Engineer: The target is a type II toxin-antitoxin system VapC family toxin from Rhizobium: MKILLDTPVLLWVAADSVELDEPARRLILDDGNDLYFSAASIWEIGLRGASSFDGPPVDVRMLRRGLLDAGYREVPLRSEHAMAVGDFEDLPVDSFARLLLAQARYEGLLLMTAKPGLIAQKAGILPI

The starting antibody Fv, numbered sequentially along each chain, is: VH: QVQLQQPGAEVVKPGASVRLSCKASGYTFTLYLMNWVKQRPGQGLEWIGNINPKNGDTNHNEKFKSKATLTADTSSSTAYMQLSSLTSDDSAVYYCARSPQIFYNFGYWGQGTTLTVSS VL: DVQMTQSPASLSVSVGETVTITCRASENIEIYLAWYQQKQGKSPQLLVYAVSMLAAGVPSRFSGSGSGTQYSLKINSLQSEDFGSYYCQHYTKSSSTFGSGTKLEIK

Folding the sequences together gives this model.
Amino acid sequence: MKILLDTPVLLWVAADSVELDEPARRLILDDGNDLYFSAASIWEIGLRGASSFDGPPVDVRMLRRGLLDAGYREVPLRSEHAMAVGDFEDLPVDSFARLLLAQARYEGLLLMTAKPGLIAQKAGILPI
Amino acid sequence: QVQLQQPGAEVVKPGASVRLSCKASGYTFTLYLMNWVKQRPGQGLEWIGNINPKNGDTNHNEKFKSKATLTADTSSSTAYMQLSSLTSDDSAVYYCARSPQIFYNFGYWGQGTTLTVSS
Amino acid sequence: DVQMTQSPASLSVSVGETVTITCRASENIEIYLAWYQQKQGKSPQLLVYAVSMLAAGVPSRFSGSGSGTQYSLKINSLQSEDFGSYYCQHYTKSSSTFGSGTKLEIK
């Protein structure tokens, strides 16, 4: 599977957090899966701080370097992603979450998320 | 809760072998590397090696390559380290420590086994 | 093999003081540096990974920094529970090297 991790999941992976349940850990650690993170998540953490995700301070440069070295692939922000965000403007989630969903749909990735508003979409979602 | 359970103490004679155990619970044993660390009394930490329980692959500190044999039993979620040809220099506390296959830091430690090599 | 030189070997300080412990690697270790705390008679506990990333539950008075071959752990407003030994670690999937340790004692 090709899996895009949303911003809280990235932080949970980095911290080896108990918030990440064992089924999700199994998917993330399975060598048969291709893991992705979005440049939008890096921007969200850098702009808002990890405290907005109830976590300790995060150095986004170390986080990004560690993810790349672990074989994660970065999804850059493209105009096609930005244009697709309008398809989801009625969702009860913030603009970063809508952008991640748009990126996942456009790039053919499954979005791993614990956000109820995204889980309700079902299609292309790996709920945790 | 993640727990790594080790026996508190082992007493063995010089020249013998001993097998130290580390029983994991509270997580999926095969998803994480298991590391072994030595600490002699009043001294620092030395990494011995690790094992991937999923496939049995090991890595060793070269200093310990002939001294320590690392194995894992997935049916009991237990990692083992066998130490051979014991001398007084092998008297130490031995820890197991879990690291994820991502970032590889040692986030969870056992309580340690105190090995005494005594005649 | 990477060698880790840790200093000071021991430090006598009072509660409320700020402490800095340093670690030097024999080669560029990039982001692959962690810090551990060990209280007497207890196993080590992870404080910092990837140079500056705090482990879960670690108080914000701890901070890590550095790059290349020079790394530091800083403890602001030292508390009574912070006394013990501290170790830096270089790590990869296939190897690990610890520093010699710093014993932090009450003055």

Analyst: All structures and binding changes here are computed predictions, with no measurement to confirm them.

Engineer: Is binding diminished in the VH Phe103→Tyr variant?

Analyst: No, predicted binding is about the same, so the parent sequence stays. Either ring in this CDR-H3 position rests against target Ala14 and Gly66. The added hydroxyl hydrogen-bonds to the backbone of target Met62, but neither that nor new contacts elsewhere brings a clear benefit.

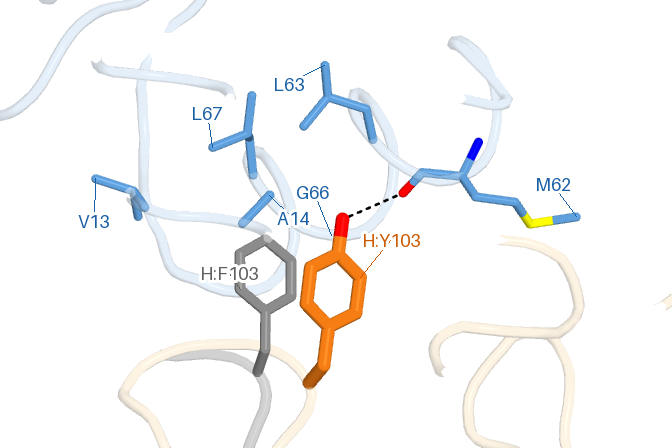
VH Phe103→Tyr is shown with the old side chain gray, the new one orange, and target residues, including Ala14, Met62 and Gly66, blue. In every panel, a dashed line is a polar contact in that particular model; a bond that most other predictions lack is treated as absent in the text.

Engineer: What happens to affinity when VH Pro100→Met and VH Phe103→Trp are introduced?

Analyst: Predicted affinity rises, and this becomes the parent sequence. Where proline only grazes target Asp16, methionine lies against both Ala15 and Asp16. Tryptophan keeps the contact with target Gly66, reaches Leu63 and hydrogen-bonds to the Ala14 backbone, although VL Tyr49 loses some contact. The larger side chains may fill this site better, but neither mutation can be credited alone.

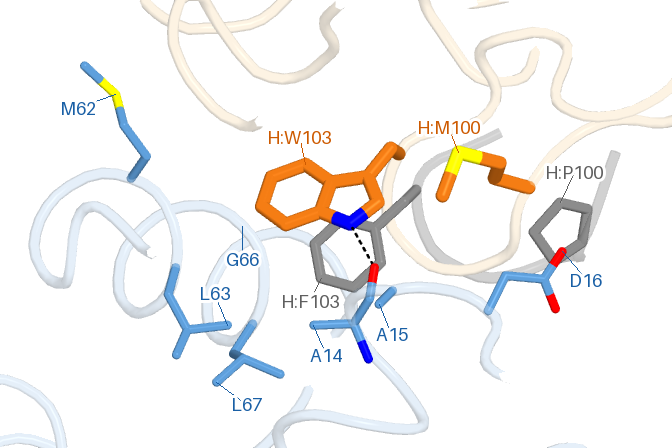
VH Pro100→Met and VH Phe103→Trp are shown near target Ala14, Ala15, Asp16, Leu63 and Gly66.

Engineer: Verdict on VH Gln101→Phe?

Analyst: Neutral in the predictions, so it is not kept. Glutamine touches target Leu29, while phenylalanine also reaches Val13, Asp16, Leu20, Arg25 and Ile28, and its backbone hydrogen-bonds to Asp16. VH Ile102 loses contact with target Gly66, but the contacts don't really explain why the wider reach gains nothing.

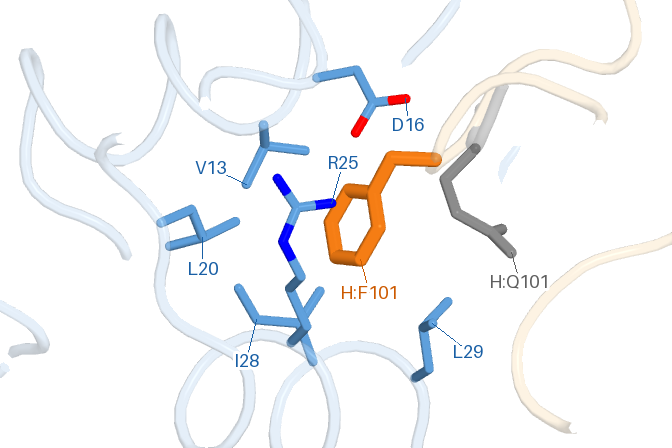
VH Gln101→Phe is shown among target Val13, Asp16, Leu20, Arg25, Ile28 and Leu29.

Engineer: Do VH Leu31→Tyr, VH Gln101→Val and VL Met53→Phe together do anything to binding?

Analyst: Yes, they are predicted to strengthen it, and all three join the parent sequence. In CDR-L2, methionine touches only target Val58, whereas phenylalanine also covers Asp59, Met62 and Leu63, a largely hydrophobic patch that plausibly suits a ring. VH Tyr31 meets target Arg26 and Leu29 as leucine does, and VH position 101 switches from target Leu29 to Asp16. VH Lys54 also gains a salt bridge to target Asp31. Each mutation's share is unknown.

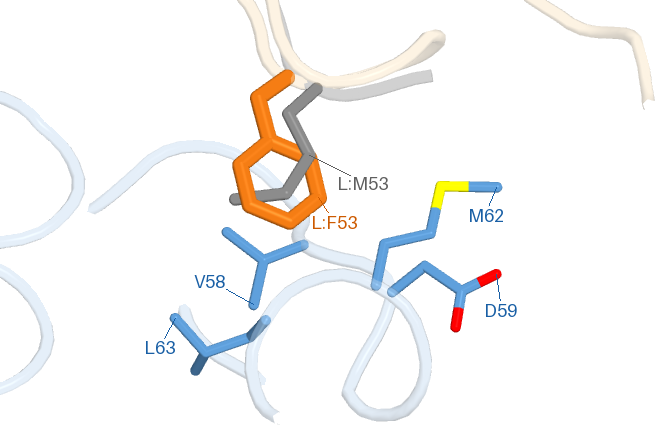
VL Met53→Phe is shown beside target Val58, Asp59, Met62 and Leu63.

Engineer: Is binding lower or higher after VH Arg98→Met and VL Ala50→Ile?

Analyst: Far lower, as modelled, so both are dropped. Arginine forms a salt bridge with target Asp16, despite the like charge of target Arg25 nearby, while methionine makes no lasting contact. The VH Lys54 salt bridge disappears too. VL position 50 only brushes target Met62 either way. Lost charge pairing is a likely cause, though isoleucine may contribute.

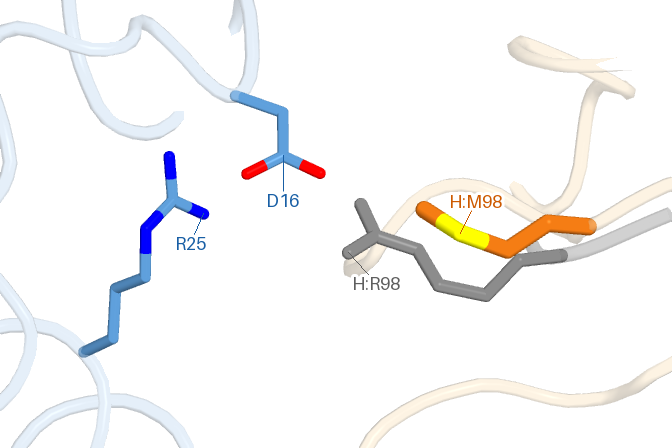
VH Arg98→Met is shown with target Asp16 and Arg25.

Engineer: Is binding diminished in the VH Met100→Arg variant?

Analyst: Yes, predicted binding is greatly diminished, and methionine stays. Arginine exchanges packing against target Ala15 and Asp16 for a hydrogen bond to the Ala15 backbone, without forming a salt bridge to Asp16. Neighbouring VH Val101 and Ile102 lose contact with target Asp16 and Leu67, respectively. This suggests that close fit matters more here than a positive charge.

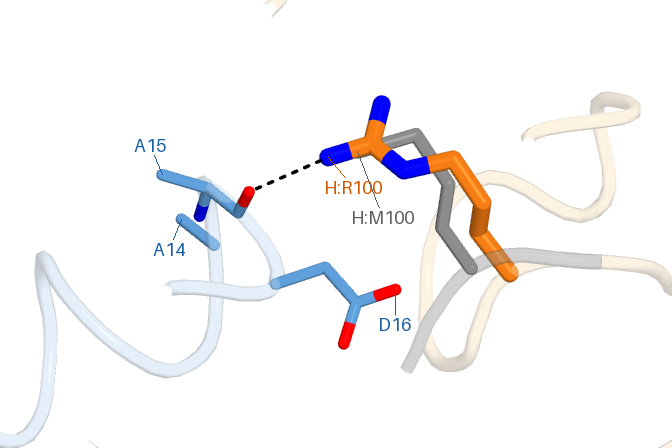
VH Met100→Arg is shown next to target Ala14, Ala15 and Asp16.

Engineer: What happens to affinity with VH Tyr27→Phe and VL Phe53→Tyr?

Analyst: Computed affinity falls, so the parent sequence stands. VH position 27 scarcely reaches target Glu22 with either ring. VL Tyr53 keeps phenylalanine's contacts and adds hydrogen bonds to the backbone of target Asp59 and Leu63. Taking its hydroxyl out of water may cost more than those bonds repay, but the two mutations cannot be separated.

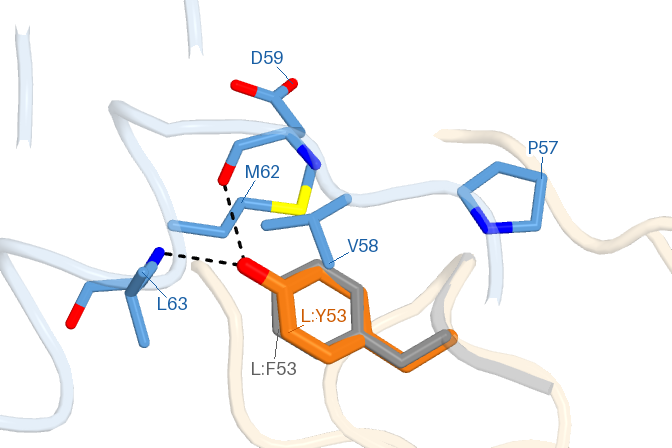
VL Phe53→Tyr is shown with target Val58, Asp59, Met62 and Leu63.

Engineer: Verdict on VH Tyr32→Ser, VH Met100→Leu and VL Tyr32→Ile?

Analyst: Predicted to be highly detrimental, and none is kept. In the parent sequence, VH Tyr32 hydrogen-bonds to target Arg25 and leans on Leu29, VL Tyr32 hydrogen-bonds to target Asp69, and VH Met100 covers target Ala15 and Asp16. The variant cannot be placed reliably on the target, so its contacts are unknown. Losing the tyrosines' rings and hydroxyls is only a possible explanation.

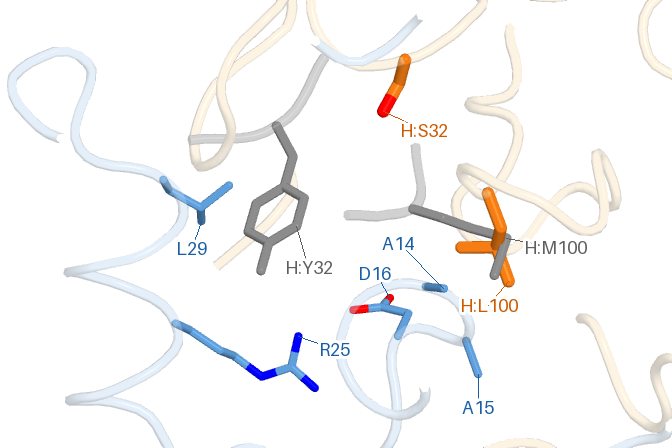
VH Tyr32→Ser and VH Met100→Leu are shown with target Ala15, Asp16, Arg25 and Leu29.

Engineer: Do VH Met100→Tyr, VH Trp103→Tyr and VL Phe53→Leu affect binding at all?

Analyst: Yes, they sharply weaken predicted binding and are discarded. VH Tyr100 trades target Ala15 for Val13, VH Tyr103 hydrogen-bonds to the backbone of target Leu63 instead of Ala14, and VL Leu53 lacks phenylalanine's contact with target Leu63. Despite gains elsewhere, VH Val101 loses target Asp16, and VH Ile102 loses target Ala14 and Leu67. CDR-H3 may sit less well, though no single mutation can be blamed.

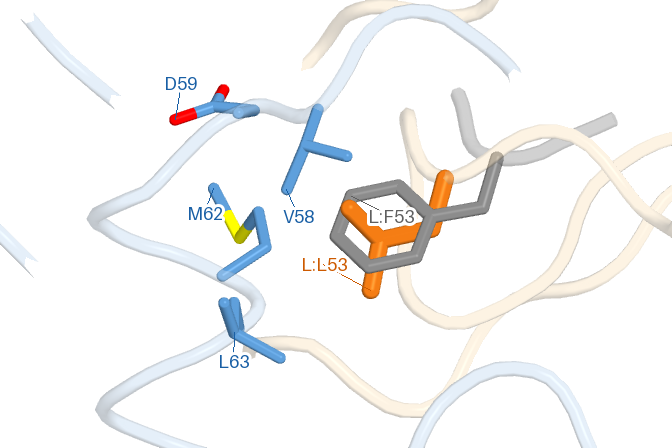
VL Phe53→Leu is shown near target Val58, Asp59, Met62 and Leu63.

Engineer: Is binding lower or higher after VH Leu33→Pro?

Analyst: Higher in the predictions, making this the parent sequence. Neither residue at this CDR-H1 position keeps any contact with the target, so contacts don't explain the gain. Proline restricts the backbone and might steady the loop carrying VH Tyr31 and Tyr32.

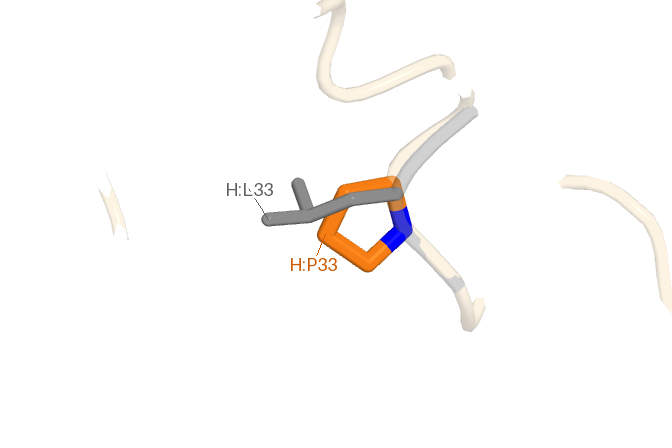
VH Leu33→Pro is shown with no target residue close enough to draw.

Engineer: Is binding diminished in the VL Tyr49→Asp variant?

Analyst: Yes, modelled binding drops steeply, so tyrosine remains. This framework residue hydrogen-bonds to the backbone of target Ala14, which aspartate hardly reaches, and VH Ile102 also loses target Leu67. Aspartate is probably too short, and its charge poorly suited to that alanine surface.

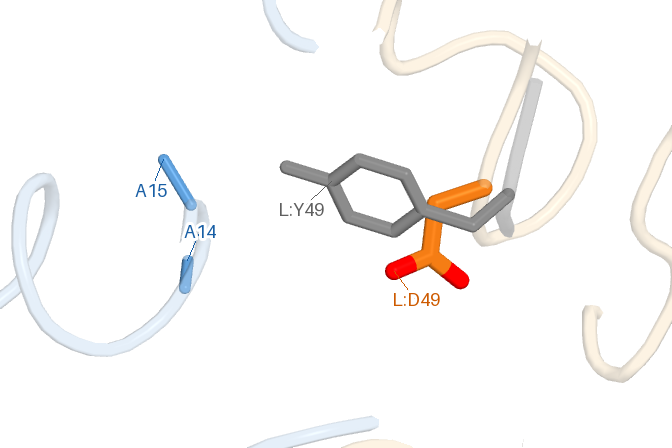
VL Tyr49→Asp is shown beside target Ala14 and Ala15.

Engineer: What happens to affinity when VL Ala50→Tyr is introduced?

Analyst: Predicted affinity falls a long way, and alanine stays. Alanine just skims target Met62, while tyrosine presses against Met62 and Gly66. However, VH Ile102 gives up target Ala14, Leu67 and Ala70 while picking up Val13. The bulky ring may push CDR-H3 out of a better position.

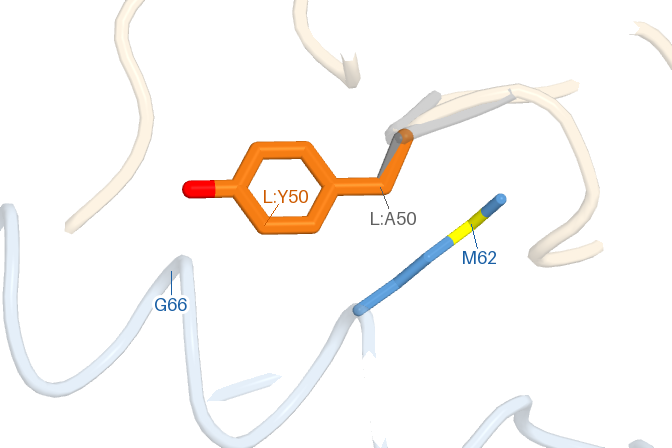
VL Ala50→Tyr is shown with target Met62 and Gly66.

Engineer: Verdict on VH Tyr108→His?

Analyst: Neutral, as computed, leaving the parent sequence unchanged. Both rings make only glancing contact with target Asp16, so there is probably little to gain or lose.

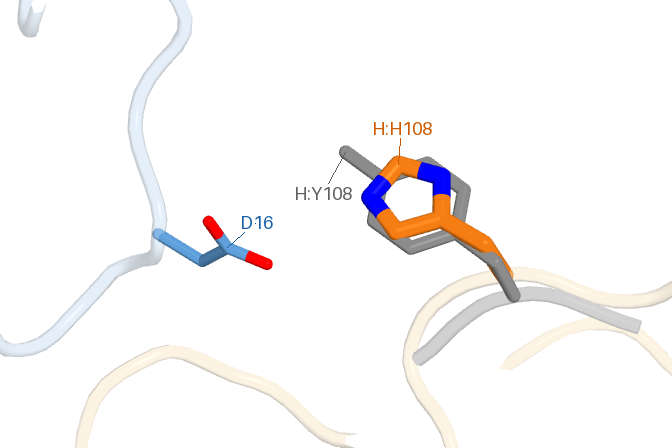
VH Tyr108→His is shown near target Asp16.

Engineer: Do VL Glu30→Asn and VL Ser52→Pro do anything to binding?

Analyst: Yes, they are expected to weaken it greatly, and neither is adopted. Uncharged asparagine cannot keep glutamate's salt bridge to target Arg65. Proline settles against target Met62, which serine only grazes, while VH Thr28 loses its backbone hydrogen bond to target Glu22. The missing salt bridge, strain from proline in CDR-L2, or both could be responsible.

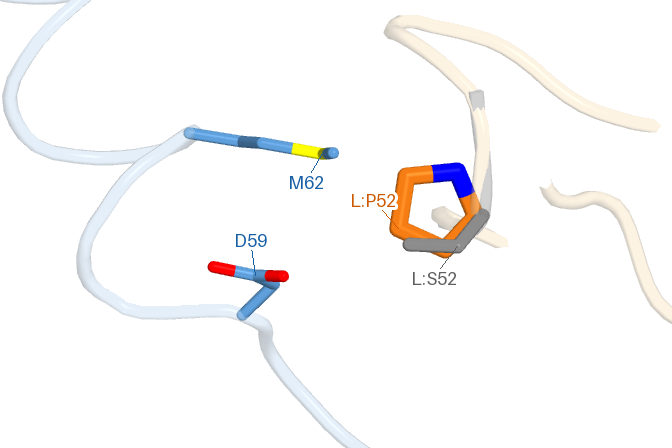
VL Ser52→Pro is shown beside target Asp59 and Met62.

Engineer: Which design comes out best overall?

Analyst: The one combining VH Leu31→Tyr, Leu33→Pro, Pro100→Met, Gln101→Val and Phe103→Trp with VL Met53→Phe. Its interface is confidently modelled, and it is predicted to bind far better than the starting design: VH: QVQLQQPGAEVVKPGASVRLSCKASGYTFTYYPMNWVKQRPGQGLEWIGNINPKNGDTNHNEKFKSKATLTADTSSSTAYMQLSSLTSDDSAVYYCARSMVIWYNFGYWGQGTTLTVSS VL: DVQMTQSPASLSVSVGETVTITCRASENIEIYLAWYQQKQGKSPQLLVYAVSFLAAGVPSRFSGSGSGTQYSLKINSLQSEDFGSYYCQHYTKSSSTFGSGTKLEIK

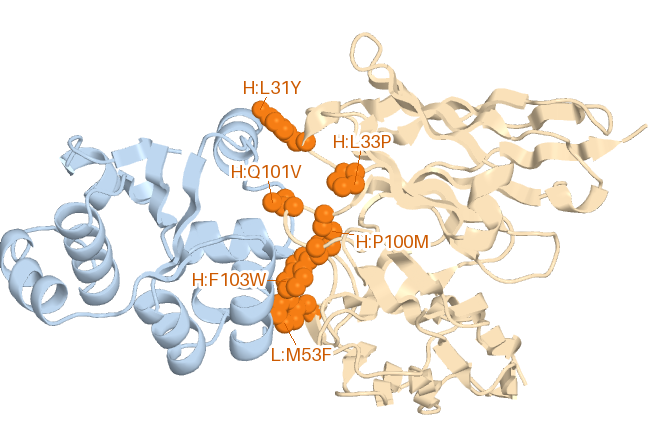
The whole final complex is shown with the target pale blue, the binder pale orange, and side chains that differ from the start as orange spheres.

Engineer: What does this target want from a binder?

Analyst: The predictions favor a hydrophobic CDR-H3, with VH Met100, Val101, Ile102 and Trp103 fitted against target Ala14 to Asp16 and the helix bearing Gly66, Leu67 and Ala70. Alongside, they favor phenylalanine at VL 53 over target Val58, Met62 and Leu63, a small residue at VL 50, and proline at VH 33.

Around that core, they favor keeping the salt bridges from VH Arg98 to target Asp16, VH Lys54 to target Asp31 and VL Glu30 to target Arg65. Tyrosines at VH 32, VL 32 and VL 49 supply hydrogen bonds to target Arg25, Asp69 and the Ala14 backbone, respectively. Several of these preferences rest only on combined mutations or modelled contacts.

The clearest things to avoid are arginine at VH 100, aspartate at VL 49 and a bulky ring at VL 50. Extra contacts alone do not ensure better predicted binding, especially when CDR-H3 loses its existing packing.